Editing a nanobody against an Actinoplanes anti-sigma factor antagonist

The target was an anti-sigma factor antagonist from Actinoplanes, or possibly one domain of it. The binding site was a mostly helical surface on which hydrophobic side chains lay among polar ones.

Target sequence: MDQTALIDVELDRGHLPAALVVRISGELDFGTTPKVLSVIEGEPPAGSSMIVDLSEVGFCDSSALGVLILVQQATETVGGRTFLAGAQRQVSSALRVTSLDQLFVMCADVDAALHEIRTA

Starting nanobody: EVQLLESGGGLVQAGDSLRLSCAASGRTSSILTMGWFRQAPGKEREFVAAIYLPIDFPYYADSVKGRFTISRDNAKNTVYLQMNSLKPEDTAIYYCAAAVKLTGGLLRSAANMDYWGQGTQVTVSS

A model of the two together, with the target as the first chain:
Amino acid sequence: MDQTALIDVELDRGHLPAALVVRISGELDFGTTPKVLSVIEGEPPAGSSMIVDLSEVGFCDSSALGVLILVQQATETVGGRTFLAGAQRQVSSALRVTSLDQLFVMCADVDAALHEIRTA
Amino acid sequence: EVQLLESGGGLVQAGDSLRLSCAASGRTSSILTMGWFRQAPGKEREFVAAIYLPIDFPYYADSVKGRFTISRDNAKNTVYLQMNSLKPEDTAIYYCAAAVKLTGGLLRSAANMDYWGQGTQVTVSS
Repeated sequence: MDQTALIDVELDRGHLPAALVVRISGELDFGTTPKVLSVIEGEPPAGSSMIVDLSEVGFCDSSALGVLILVQQATETVGGRTFLAGAQRQVSSALRVTSLDQLFVMCADVDAALHEIRTA
Repeated sequence: EVQLLESGGGLVQAGDSLRLSCAASGRTSSILTMGWFRQAPGKEREFVAAIYLPIDFPYYADSVKGRFTISRDNAKNTVYLQMNSLKPEDTAIYYCAAAVKLTGGLLRSAANMDYWGQGTQVTVSS
């Protein structure tokens, strides 16, 4: 029942309307992905991009990759782009081997993603 | 080169079920996503459902969630669309589509699809 014990998800709305920042820490897997989906339900607002901060995520399985696809689809629906910030080695490798890195704008950190949004 | 061959279309009544098949041949190992679009008379082609093959992840248009299920053959290269609780609004030509690249992050866009089948007619009468 309480999947929140293994993951923390924080929304940072300070960069709206340009972007919603979603900060995730912990392991992103089958047991924790429902928490992420619950927190981001209905996000982002129309016209906004989403920046998913993965800098504190050390592990990501296929369920997690599915959640990232859902995030991208929700963002595309409202006209925004999805940025993945700070992906560590395991996470970036998983994205690359599944070709999902093509779906996202990969950035070193949240500030880099914000810069990309402002200069596009 | 990839060729897509649809089958399973037909005429049914509202509330009925129908199952579409799409077999891929050729250089199928390059396919990243494979699924279905449809085009009703006088309307633009719209996304229905697809599977992102590298992680076997299905995704759906809101209008069909809960009624349609996309799946794939264990041997790969064939996807199925199980269409339950069909409505007259589901009447359309259904096209199988496949993409070998993810241009601009557009998983649901017809413009992202590299290969198309010939289409199969589904007609749902009231």

Residues are numbered sequentially along each chain, not by an antibody scheme. All structures and changes in binding were computed rather than measured. Each round edited the best nanobody so far, the incumbent, and was compared with it.

1. I55T/F57T changed two CDR2 residues: I55 had packed against target L65 and T98, and F57 against G66, I69 and L70. The variant was predicted to bind worse and was dropped. The nanobody adopted another pose, with T55 beside target R89, S92 and S93, and T57 without a steady contact. Two small polar side chains probably could not cover the hydrophobic patch.

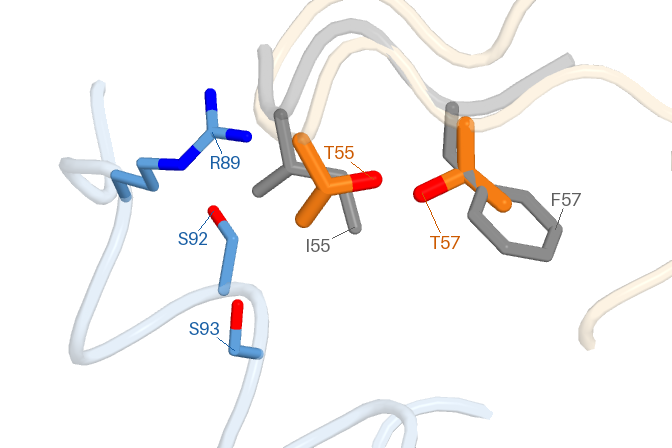
I55T/F57T near target R89, S92 and S93, with the old binder laid onto the new pose (old side chains gray, new orange, target residues blue). These views use one predicted model apiece and draw its polar contacts as dashes; some don't hold up in repeat predictions, and the text doesn't count them.

2. L32V/Y59K replaced CDR1's L32, which rested on target S99, and CDR2's Y59, which rested on Q73. Predicted affinity fell sharply. V32 lost its contact, K59 only grazed target L70 and Q73, and binder L102 let go of target Q102. Either the shorter valine or the charged lysine may have loosened the interface.

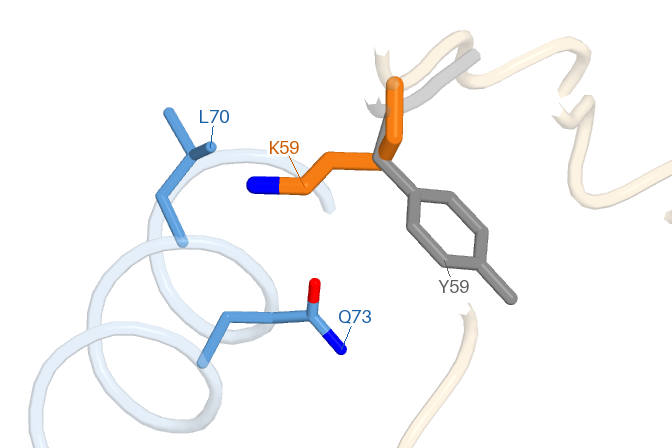
Y59K beside target L70 and Q73.

3. L53P/R108W/S109R altered CDR3's R108, which hydrogen-bonded to target Q73, and two residues without steady contacts. With these edits, the nanobody was expected to bind far worse. W108 nevertheless packed against target I69, Q72 and Q73, while R109 brushed E76. The contacts did not explain the loss, although proline may have distorted CDR2.

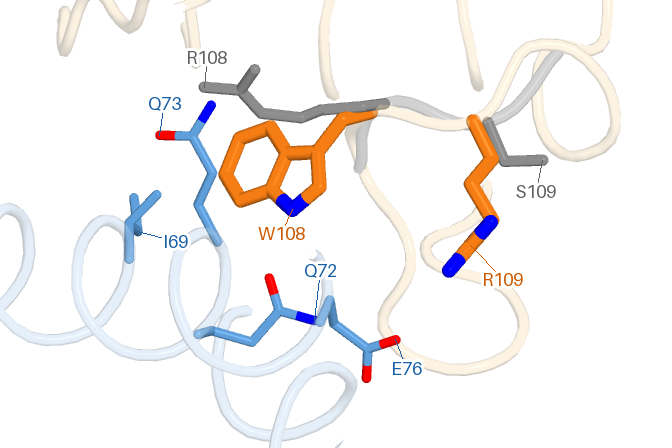
R108W/S109R with target I69, Q72, Q73 and E76.

4. L32I/Y59L revisited the residues lying on target S99 and Q73. The variant brought no clear predicted gain or loss, and the incumbent stayed. Both new side chains touched the target only lightly. CDR3 gained backbone hydrogen bonds to target Q73 but lost those made by binder L102 and R108, perhaps an even exchange.

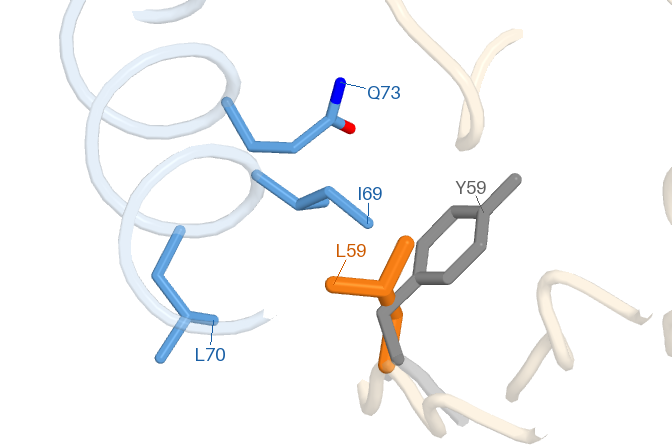
Y59L with target I69, L70 and Q73.

5. I55H alone replaced the isoleucine against target L65 and T98. Modelled affinity was greatly reduced. No reliable pose emerged, suggesting that a polar ring fitted poorly where an aliphatic side chain had sat.

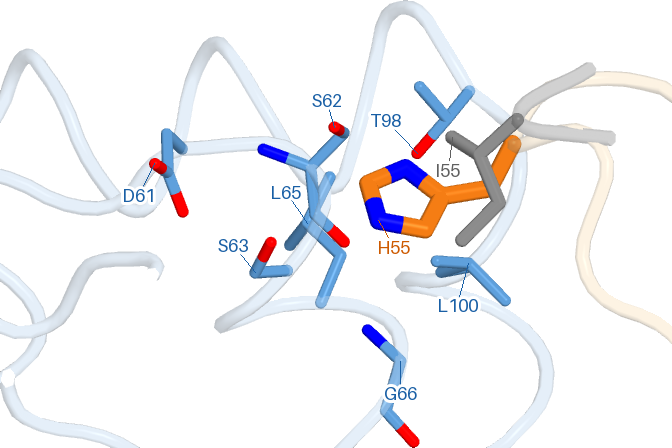
I55H laid onto the earlier pose, near target S62, L65, G66, T98 and L100.

6. Y52N/K101Y/L102I spanned two loops. CDR2's Y52 had packed against target I69 and L100 and hydrogen-bonded to the T98 backbone; in CDR3, K101 grazed target Q102, while L102 held Q102 and L103. So edited, the nanobody was predicted to bind far worse. The model could not place it confidently, plausibly because two well-connected residues had changed at once.

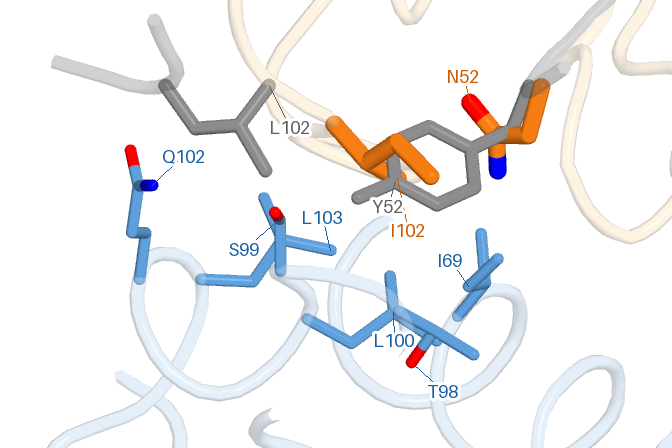
Y52N/L102I laid onto the earlier pose, near target I69, T98, L100, Q102 and L103.

7. P54A replaced the CDR2 proline resting on target T98. The variant was predicted to bind better and became the incumbent. A54 kept that contact, binder I55 left T98, and binder R108 gained packing against target T77. Removing the proline ring may have let the loop settle more comfortably.

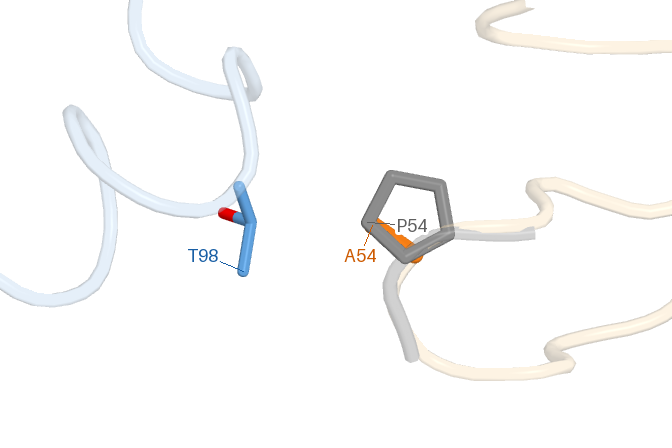
P54A beside target T98.

8. P58T/G104R/R108F changed two residues without steady contacts, along with R108, which engaged target Q73, E76 and T77. Predicted affinity improved, and all three edits were carried forward. T58 made no steady contact, F108 only brushed target I69 and Q73, and R104 lay near the like-charged target R81. Binder Y59 shifted onto target L70, and binder L107 gained a backbone hydrogen bond to Q73. This reseating may have helped, but no edit could be credited alone.

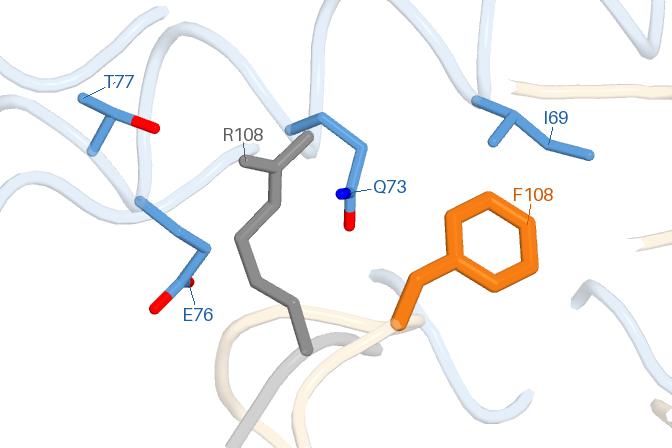
R108F with target I69, Q73, E76 and T77.

9. R104S/L106G removed the arginine near target R81 and the CDR3 leucine lying on Q73 and E76. After these edits, the nanobody was expected to bind worse. S104 made a backbone hydrogen bond to target Q72 as binder G105 lost its own, and G106 scarcely reached the helix. Lost leucine packing and a more flexible loop may have outweighed any relief of repulsion.

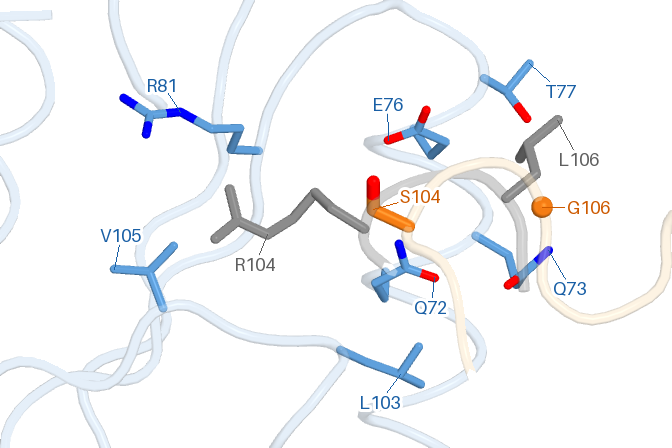
R104S/L106G with target Q72, Q73, E76 and R81.

10. T33L/T103R replaced CDR1's T33, which had no steady contact, and CDR3's T103, which grazed target L103. The variant, predicted to bind better, was kept as the incumbent. Neither new side chain added a contact, but binder F108 now packed against target I69 and Q73, and binder L102 regained its backbone hydrogen bond to target Q102. The benefit was probably indirect, through loop positioning.

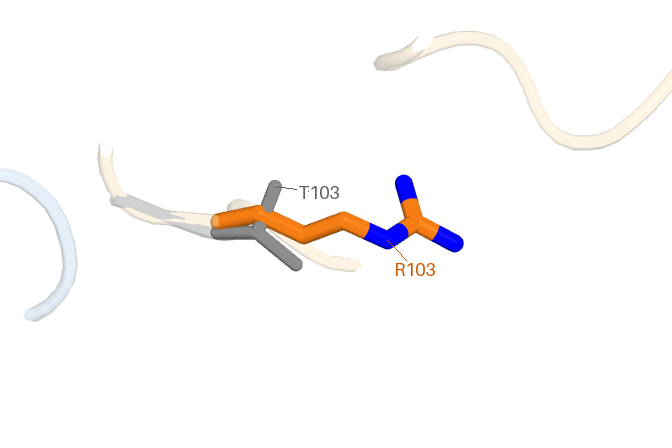
T103R, with no target residue close enough to be drawn.

11. Y52F/F57W altered Y52, which bonded to the target T98 backbone and packed against L100, and F57, which covered G66, I69 and L70. Computed affinity was reduced. W57 kept the same partners, and F52 packed against target I69 and L100 but lacked the hydrogen bond. The missing hydroxyl was a likely cause, though tryptophan's bulk may have contributed.

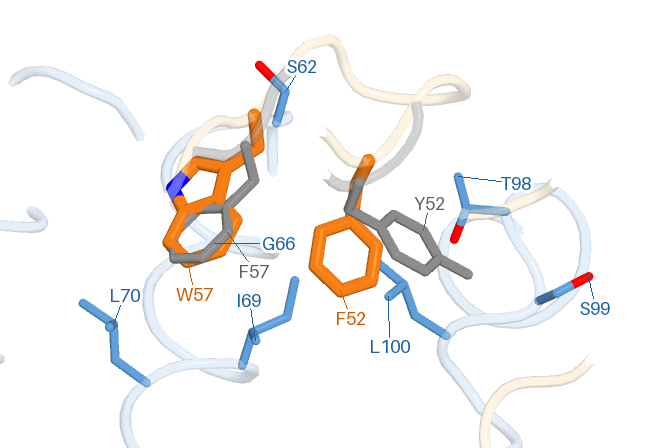
Y52F/F57W with target G66, I69, L70, T98 and L100.

12. Y52V/G105H/F108L changed the same tyrosine, the glycine whose backbone bonded to target Q72, and the phenylalanine on I69 and Q73. Given these edits, the nanobody was predicted to bind worse. H105 hydrogen-bonded to target E76, but V52 hardly reached L100 and L108 had no steady contact. One new bond apparently could not replace two aromatic side chains.

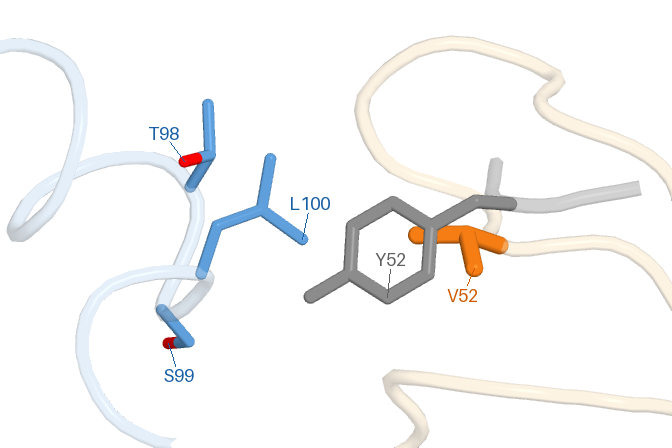
Y52V near target T98, S99 and L100.

13. Y52M/L106T replaced the tyrosine at target T98 and L100 and the leucine on E76. The variant was dropped, its predicted binding being weaker. M52 packed against target I69 and L100 without the hydrogen bond, T106 lost contact, and CDR3 lost backbone bonds to Q72 and Q73. Hydrophobic packing alone again seemed insufficient at position 52, although the second edit confounded the comparison.

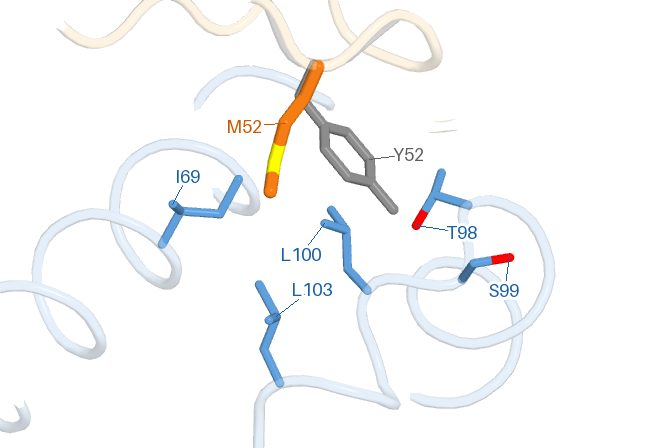
Y52M with target I69, T98 and L100.

14. Y52D changed only the tyrosine at target T98 and L100. Predicted affinity dropped steeply. The nanobody moved to a different pose, with D52 hydrogen-bonded to target S62 and S63. A short, charged side chain probably could neither reach the T98 backbone nor tolerate burial beside L100.

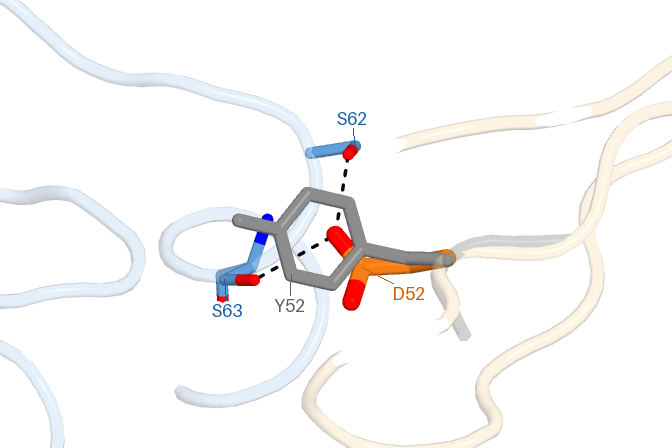
Y52D with target S62 and S63, the old binder laid onto the new pose.

15. Y52S/F57Y replaced that tyrosine and the phenylalanine covering target G66, I69 and L70. With this pair, the nanobody was expected to bind far worse. S52 made no steady contact, and Y57 kept G66 and L70 but lost I69. A hydroxyl at position 52 seemed of little use without the ring's reach.

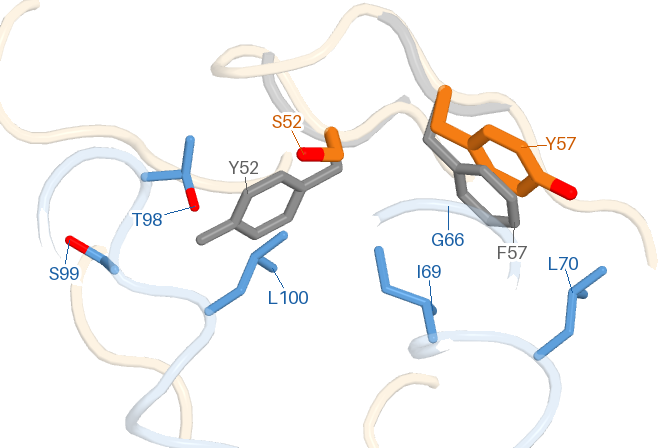
Y52S/F57Y with target G66, I69, L70, T98 and L100.

16. L32N/A54Y altered the residues resting on target S99 and T98, respectively. The variant was predicted to bind worse and was discarded. Y54 packed against target V97 and T98, whereas N32 only skimmed T98 and S99. Weaker packing at position 32 or crowding at 54 could have been responsible.

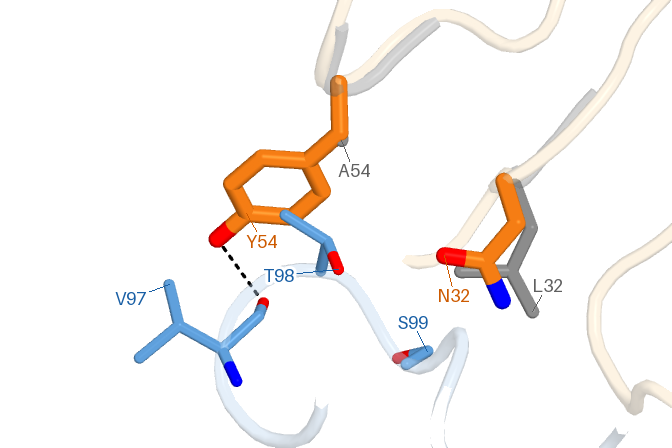
L32N/A54Y with target V97, T98 and S99.

17. L32M/Y59F/G105Y changed the residues contacting target S99, L70 and Q72, respectively. Modelled affinity declined. All three contacts survived, but binder L102 lost its backbone hydrogen bond to target Q102. The contacts explained little, though replacing glycine may have strained CDR3.

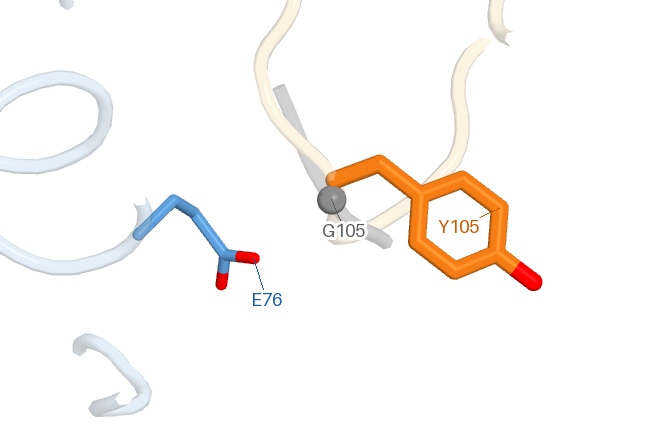
G105Y near target E76.

The best design overall was the incumbent from round 10, carrying T33L/P54A/P58T/T103R/G104R/R108F. It had a confidently modelled interface and was predicted to bind far better than the starting nanobody.

Final nanobody: EVQLLESGGGLVQAGDSLRLSCAASGRTSSILLMGWFRQAPGKEREFVAAIYLAIDFTYYADSVKGRFTISRDNAKNTVYLQMNSLKPEDTAIYYCAAAVKLRRGLLFSAANMDYWGQGTQVTVSS

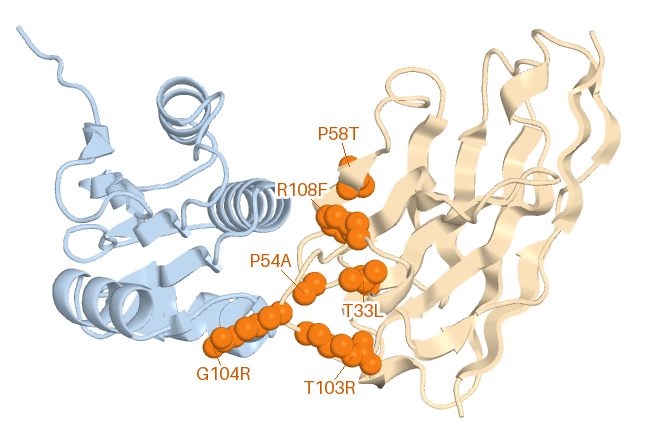
The final complex, with the target pale blue, the binder pale orange and side chains differing from the start as orange spheres.

The predictions favored a CDR2 that covered the target's hydrophobic patch, with isoleucine at 55 against target L65 and phenylalanine at 57 across G66, I69 and L70. Tyrosine at 52 both packed against target L100 and bonded to the T98 backbone, and every variant lacking it fared worse. Alanine was preferred to proline at 54. Around this core, binder L32 rested on target S99 and binder Y59 on L70, although an isoleucine and leucine pair had been tolerated there in the starting design.

In CDR3, the favored design placed binder L102 and L107 against target L103, binder L106 against E76, and binder F108 against I69 and Q73. Backbone hydrogen bonds tied this loop to target Q72, Q73 and Q102, with glycine retained at binder position 105. Most edits came in groups, so these preferences remained inferences. The predictions argued most clearly against short polar or charged side chains at 52 and polar ones at 55, and more tentatively against shrinking 57 or 106 or enlarging 105.